# Substitutions in a minibinder against a bacterial deaminase

The target is 2-iminobutanoate/2-iminopropanoate deaminase from Pseudomonadota: MKEIIEVPFLSDALRRLNTPTSLLIRSGSMLYTCGLPPLDPLTGNIVRGTIVEQTHAVLQVMKVVLESAGSCLDNVVKTTIFVTDPSMMDEVNAVYRKYFPENPPVRSFVAVKPWPFPFDIEIDVVAHL

The starting design is a 66-residue minibinder: HPMNKAEQRAKLKRQHVQYVAIKKRVNARDLAAGKDTPGEVRAANEETKRRADEAYEKLLREINAQ

Predicted complex (target, then binder):
């Protein structure tokens, strides 16, 4: 049975984007997120800026989302990174290494056409409790 | 139906309290696991509270100005 978990500020922010998705689901001992956009975890507002700033914002959102469920970044088993320009990979990786410095999760890195929102990156996550 | 201002303020307060509680729990876990010193945990909690209070006051002003 799946459980939809509410996260302060971020669940409402996701609803304001008006897409048919949940932010965070627990199923048994596993946690699943949507593609997490670059939001400020204290307000839910979109963080605009460089790809470096956006990547930090996504990873801070990921941290808060997992912490809300009693998990953490060390429990992440898989990430999928979506970017609007594959040339951003090196800058994204440089930030990403700061959040996953050792024993990183399995990963896919995917270039996509732009979203109808003012950001260039999303990351979805699978983690254990 | 859209929330009125009073409902918006009440929800903001609940979310603020929840956010601070999550971060305190995380910091307490890190202390117990030996990942941080008591001084580092105190500094982290103080910074979390400062940033969260600042964001709360800003958002409260925005609700009141609607």
């Amino acid at each position: 049975m799946k459980e939809i978990i509410e996260v302060p500020f971020l669940s409402d922010a996701l609803r304001r984007l008006n897409t048919p998705t949940s932010l965070l689901i627990r199923s048994g001992s596993m946690l699943y997120t949507c593609g997490l956009p670059p939001l400020d975890p204290l307000t839910g507002n979109i963080v605009r800026g460089t790809i470096v700033e956006q990547t930090h914002a996504v990873l801070q959102v990921m941290k808060v989302v997992l912490e809300s469920a009693g998990s953490c970044l060390d429990n992440v088993v898989k990430t999928t990174i979506f970017v609007t320009d594959p040339s951003m990979m090196d800058e994204v990786n440089a930030v990403y290494r700061k959040y996953f410095p050792e024993n990183p999760p399995v990963r896919s890195f995917v270039a996509v056409k732009p979203w109808p929102f003012p950001f260039d990156i999303e990351i979805d996550v699978v983690a254990h409790l | 139906h859209p929330m009125n201002k009073a409902e918006q303020r009440a929800k903001l307060k609940r979310q603020h309290v929840q956010y601070v509680a999550i971060k305190k729990r995380v910091n307490a876990r890190d202390l117990a696991a030996g990942k941080d010193t008591p001084g580092e945990v105190r500094a982290a909690n103080e910074e979390t509270k400062r940033r969260a209070d600042e964001a709360y006051e800003k958002l409260l002003r925005e609700i009141n100005a609607q």

The site on the target combines two loop patches, Pro8–Phe9 and Asp40–Thr43, with helical residues including Asp12, Lys63, Val64, Glu67 and Ser68. The binder faces it with two helices. The structures and binding effects described here, however plausible, are predictions rather than measurements.

## Step 1: Arg29Trp

Q: Arg29, on the binder's first helix, only grazes the target's Ser71 and Cys72. How does Arg29Trp change predicted affinity?

A: It probably leaves it unchanged, so arginine stays. The tryptophan rests on the target's Asp74, while nearby contacts rearrange, with gains and losses that may cancel.

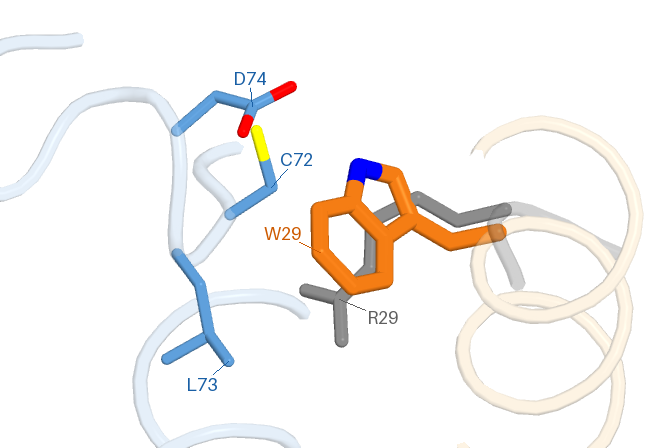
Arg29Trp by the target's Cys72, Leu73 and Asp74, with the old binder laid onto the new pose, the old side chain gray, the new one orange and target residues blue. These views use one predicted model apiece and draw its polar contacts as dashes; the text counts only contacts that most of the models share.

## Step 2: His16Trp

Q: His16, on the first helix, brushes the target's Phe9. With His16Trp, would the binder be expected to hold on more firmly?

A: No, less firmly. Tryptophan packs against the target's Phe9 and Leu42, but binder Leu59 loses touch with target Thr43. The added contacts do not explain the decline.

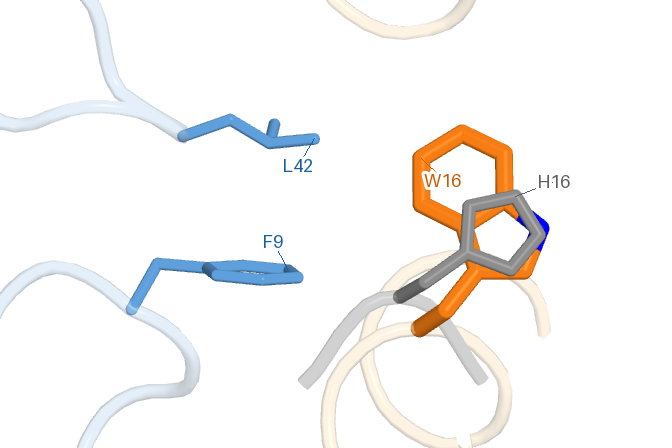
His16Trp beside the target's Phe9 and Leu42.

## Step 3: His16Leu

Q: The binder therefore still has His16 at the edge of the target's Phe9. Would His16Leu be a gain or a loss for binding?

A: A predicted loss. Both the new leucine and binder Leu59 settle against Phe9, to no benefit. With two hydrophobic replacements faring worse, this position may prefer histidine's polarity.

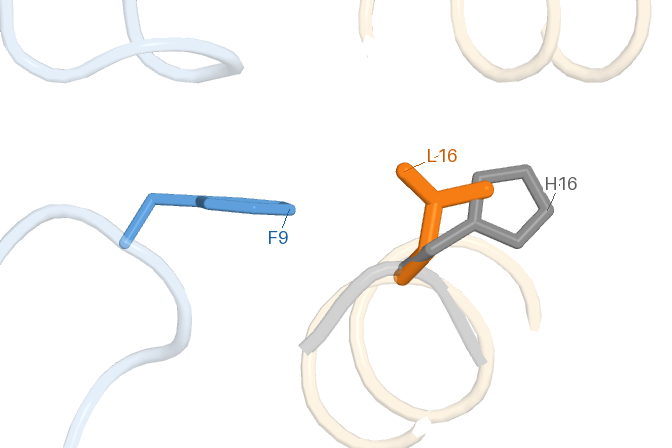
His16Leu beside the target's Phe9.

## Step 4: Arg51Tyr

Q: Arg51, on the binder's second helix, lies against the target's Leu42. Does Arg51Tyr compromise predicted binding relative to the best design so far?

A: Yes, it does. Tyrosine keeps the Leu42 contact, so the cost may come from removing a positive charge near the target's Asp40.

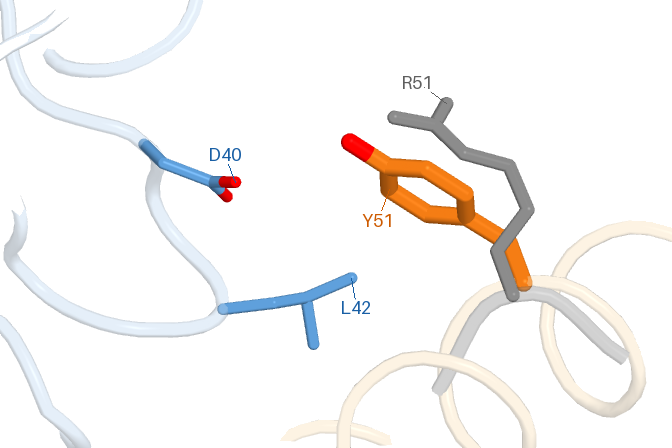
Arg51Tyr with the target's Asp40 and Leu42.

## Step 5: Ile22His

Q: Ile22, on the first helix, nestles among the target's Pro8, Glu67 and Ser68. Is Ile22His an upgrade?

A: No, it is a large predicted downgrade. The binder can no longer be placed reliably on the target, so there are no new contacts to interpret. A polar ring is probably a poor fit for a spot that suits a branched hydrocarbon.

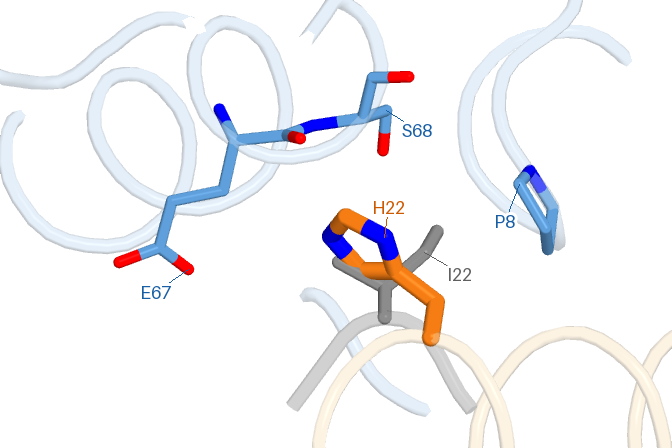
Ile22His with the target's Pro8, Glu67 and Ser68.

## Step 6: Val26Ile

Q: Val26, a turn farther along the binder's first helix, touches the target's Glu67. How does Val26Ile change predicted affinity?

A: It probably raises it, and this variant becomes the best design so far. Isoleucine reaches the target's Lys63 and Val64 as well as Glu67, suggesting that its extra carbon fills space against the target helix.

Its neighbors adjust too. Binder Ile22 takes over the Val64 contact from Tyr19, and binder Arg25 and Arg29 form salt bridges with Glu67. Binder Lys23 gives up its own bridge to Glu67 but escapes the like charge of Lys63. Any of these shifts may contribute.

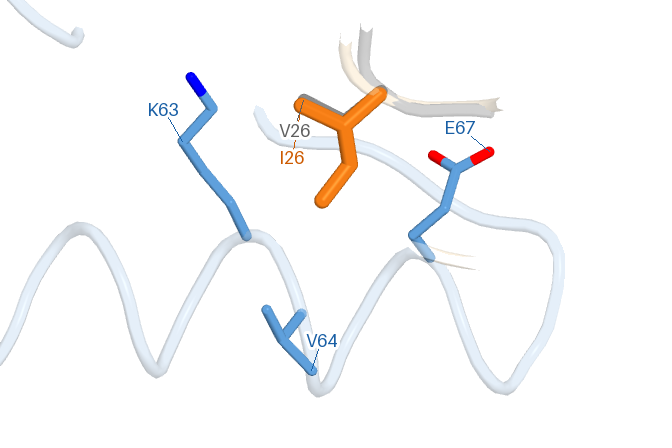
Val26Ile against the target's Lys63, Val64 and Glu67, with the old binder laid onto the new pose.

## Step 7: Ala52Phe

Q: Ala52, on the second helix, scarcely reaches the target's Leu42. With Ala52Phe, would the modelled binder grip more firmly?

A: No, far less firmly. The ring contacts the target's Phe9, Pro41, Leu42 and Val64, but the whole binder shifts. Although new salt bridges form elsewhere, binder Gln15 loses the target's Phe9 and Asp12, and binder Gln18 loses Pro8. The likely lesson is that a small residue here lets the rest of the interface seat properly.

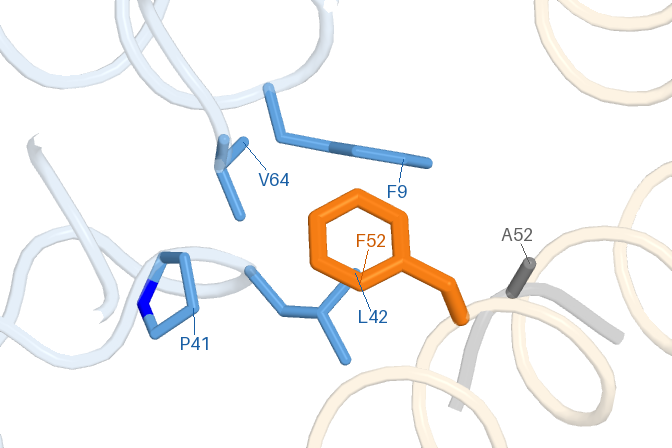
Ala52Phe among the target's Phe9, Pro41, Leu42 and Val64, with the old binder laid onto the new pose.

## Step 8: Asp36Leu

Q: Asp36 sits in a binder loop and makes no lasting contact with the target. Would Asp36Leu be a gain or a loss for binding?

A: A predicted gain, and it joins Val26Ile in the best design so far. Leucine makes no lasting contact either, so the interface does not explain the result. An effect on the binder's own loop or overall charge is possible.

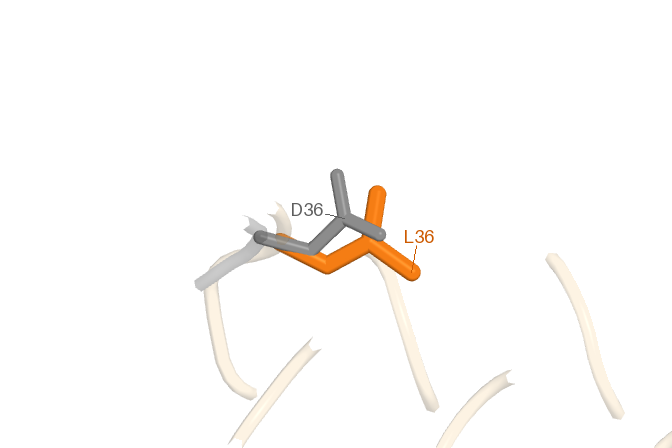
Asp36Leu, with no target residue close enough to be drawn.

## Step 9: Gln15Met

Q: Gln15, on the first helix, lies across the target's Pro8 and Phe9 and hydrogen-bonds to its Asp12. Does Gln15Met compromise predicted binding?

A: No, it roughly matches the best design so far, which keeps glutamine. Methionine retains both packing contacts without the hydrogen bond. Covering these two rings may matter more than bonding to Asp12, or the greasier side chain may make up the difference.

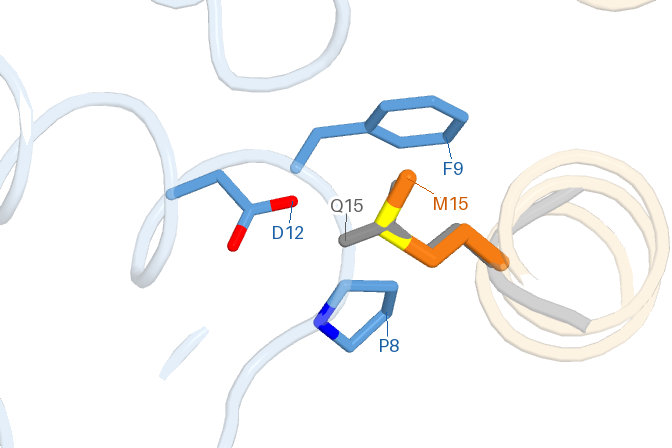
Gln15Met with the target's Pro8, Phe9 and Asp12.

## Step 10: Tyr19Val

Q: Tyr19, on the first helix, now sits against the target's Phe9, Pro41 and Leu42. Is Tyr19Val an upgrade?

A: No, the prediction is more of a sidegrade, and tyrosine stays. Valine keeps Phe9 and Leu42 and trades Pro41 for the target's Pro8. The second helix redistributes its contacts, and binder Lys35 gains a salt bridge to target Asp74. This hydrophobic patch seems to accept quite different sizes at this position.

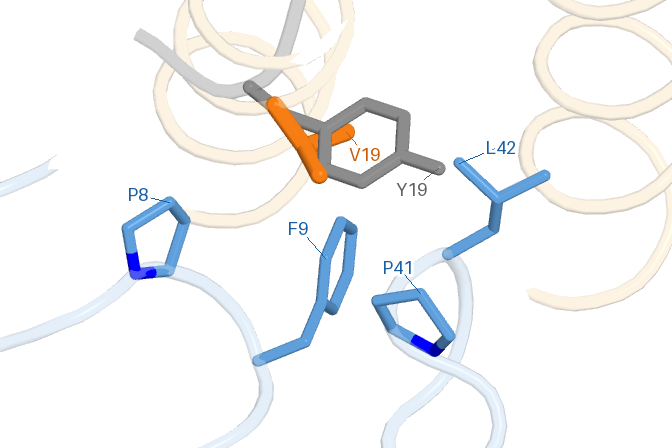
Tyr19Val among the target's Pro8, Phe9, Pro41 and Leu42.

## Step 11: Arg51His

Q: In the best design so far, binder Arg51 forms a salt bridge with the target's Asp40 while leaning on Leu42. How does Arg51His change predicted affinity?

A: It probably lowers it. Histidine loses the bridge and only skims Leu42. Taken with the tyrosine result, this suggests that the position benefits from arginine's combination of reach and positive charge.

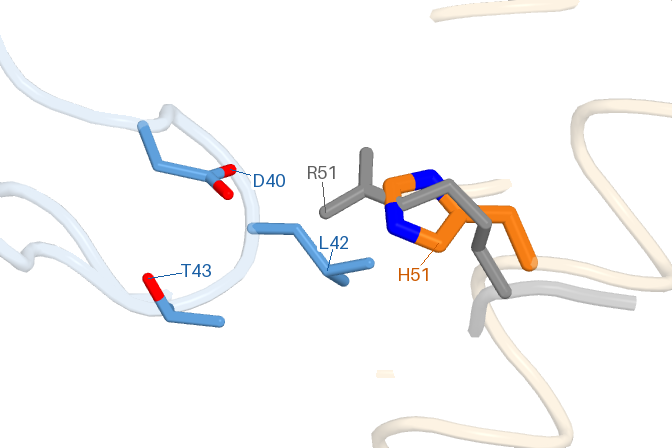
Arg51His near the target's Asp40, Leu42 and Thr43.

## Step 12: Leu12Asp

Q: Leu12, early in the binder's first helix, rests on the target's Phe9. With Leu12Asp, would the binder be expected to hold on more firmly?

A: No, less firmly. Aspartate finds no stable partner on the target. Binder His16 now packs against Phe9 and binder Gln15 hydrogen-bonds to its backbone, but these do not compensate. A short, charged side chain is probably poor cover for an aromatic ring.

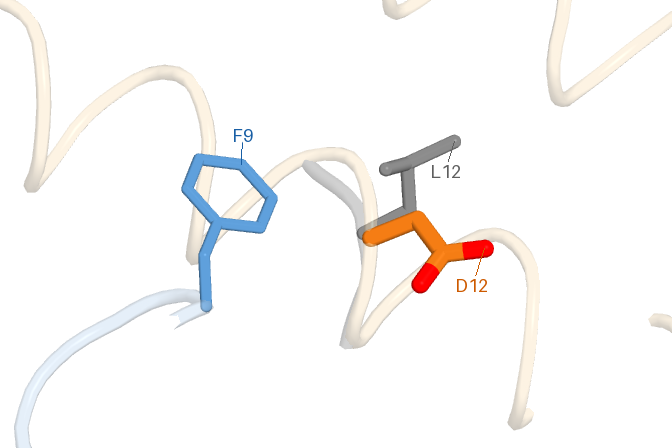
Leu12Asp beside the target's Phe9.

## Step 13: Asp30Glu

Q: Asp30, on the first helix, forms a salt bridge with the target's Lys63. Would Asp30Glu be a gain or a loss for predicted binding?

A: Neither one, so aspartate remains. Glutamate makes the same bridge, and the flexible lysine can presumably meet an acid of either length.

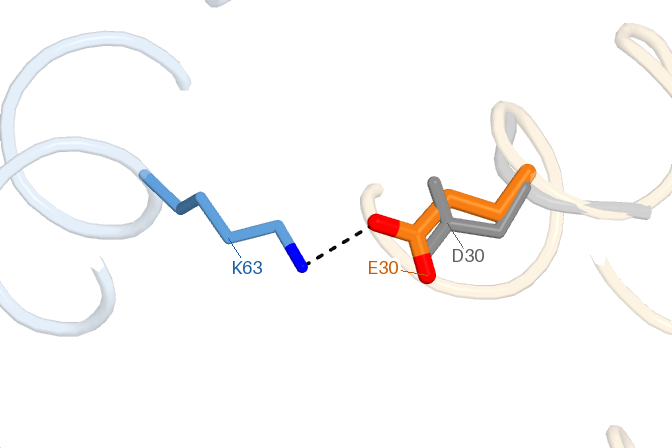
Asp30Glu beside the target's Lys63.

## Step 14: Arg25His

Q: Arg25, on the first helix, packs against the target's Glu67, pairs with its charge and hydrogen-bonds to its backbone. Does Arg25His compromise binding?

A: Yes, binding is predicted to weaken. Histidine makes a hydrogen bond to Glu67, but the packing and salt bridge disappear. Being shorter and mostly neutral, it probably cannot do all of arginine's jobs.

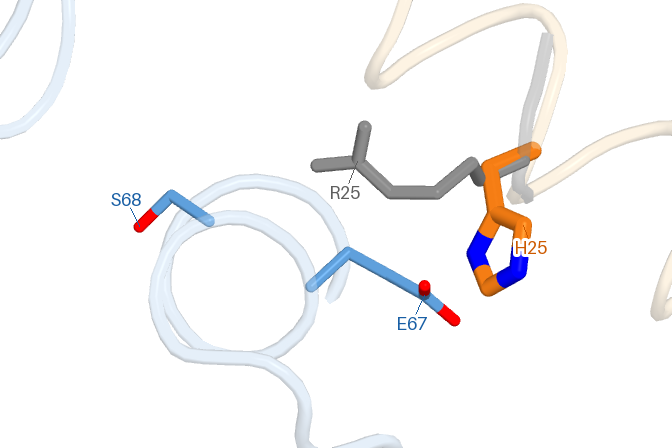
Arg25His with the target's Glu67 and Ser68.

## Step 15: Ile22Val

Q: Binder Ile22 now touches the target's Pro8, Val64, Glu67 and Ser68. Is Ile22Val an upgrade?

A: No, it is a predicted sidegrade, and isoleucine is retained. Valine keeps only Val64 and Ser68, and binder Arg25 loses its packing and salt bridge with Glu67, while binder Tyr19 picks up Pro8. The contrast with histidine suggests that aliphatic character matters more here than exact length.

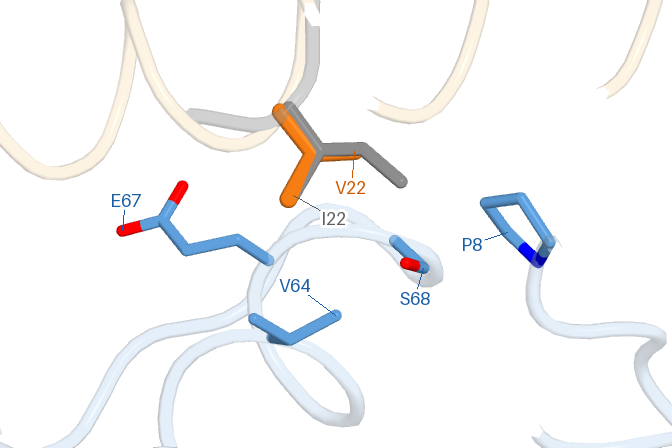
Ile22Val among the target's Pro8, Val64, Glu67 and Ser68.

## Step 16: Lys11His

Q: Lys11, on the first helix, forms a salt bridge with the target's Asp12 but also lies near the target's positive Arg15. How does Lys11His change predicted affinity?

A: It probably leaves it unchanged, and lysine stays. Histidine hydrogen-bonds to Asp12, while binder Gln15 gains a bond to the backbone of target Phe9 and binder Tyr19 reaches target Pro8. Relief from repulsion by Arg15 may offset the lost salt bridge.

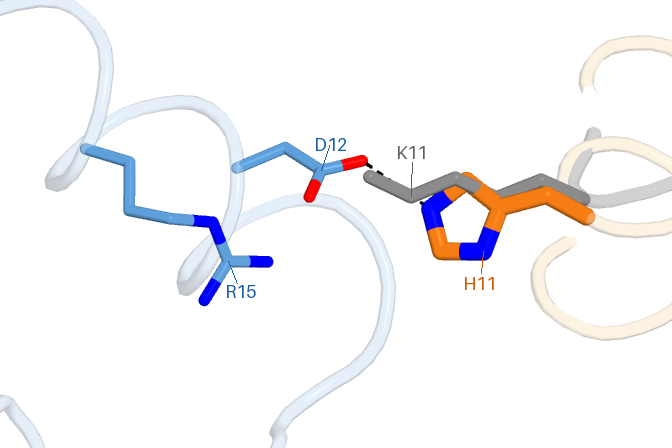
Lys11His with the target's Asp12 and Arg15.

## What this target wants from a binder

The best design overall carries Val26Ile and Asp36Leu and is predicted to bind far better than the start, with a confidently modelled interface: HPMNKAEQRAKLKRQHVQYVAIKKRINARDLAAGKLTPGEVRAANEETKRRADEAYEKLLREINAQ

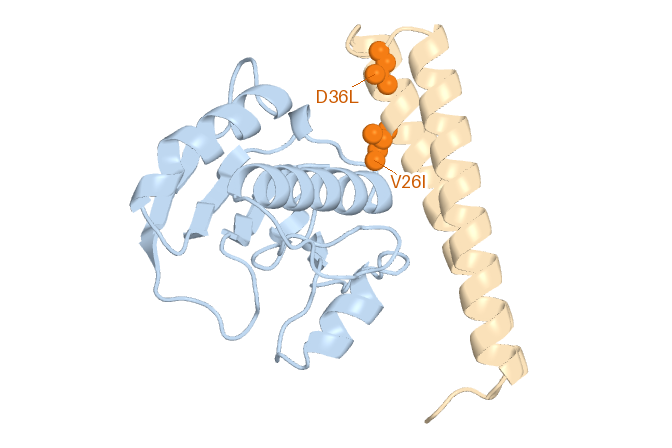
The final complex, with the target pale blue, the binder pale orange and the side chains from Val26Ile and Asp36Leu as orange spheres.

The predictions favor a largely hydrophobic stripe along the binder's first helix. Leu12 covers the target's Phe9, and positions 15 and 19 extend that packing with some freedom, accepting glutamine or methionine at 15 and tyrosine or valine at 19. Against the target helix, position 22 calls for isoleucine or valine, and position 26 does better with isoleucine than valine.

Around this stripe, they favor complementary charges: arginine at 25 for the target's Glu67 and arginine at 51 for its Asp40 and Leu42. Either acid serves at 30, opposite the target's Lys63. Away from the interface, leucine is preferred to aspartate at 36, for reasons that remain unclear.

The predictions argue against histidine at 22 and phenylalanine at 52 most strongly, and also against aspartate at 12, tryptophan or leucine at 16, and trading the arginines at 25 and 51 for rings. As positions 16 and 52 show, a side chain can touch more of the target and still lower predicted binding.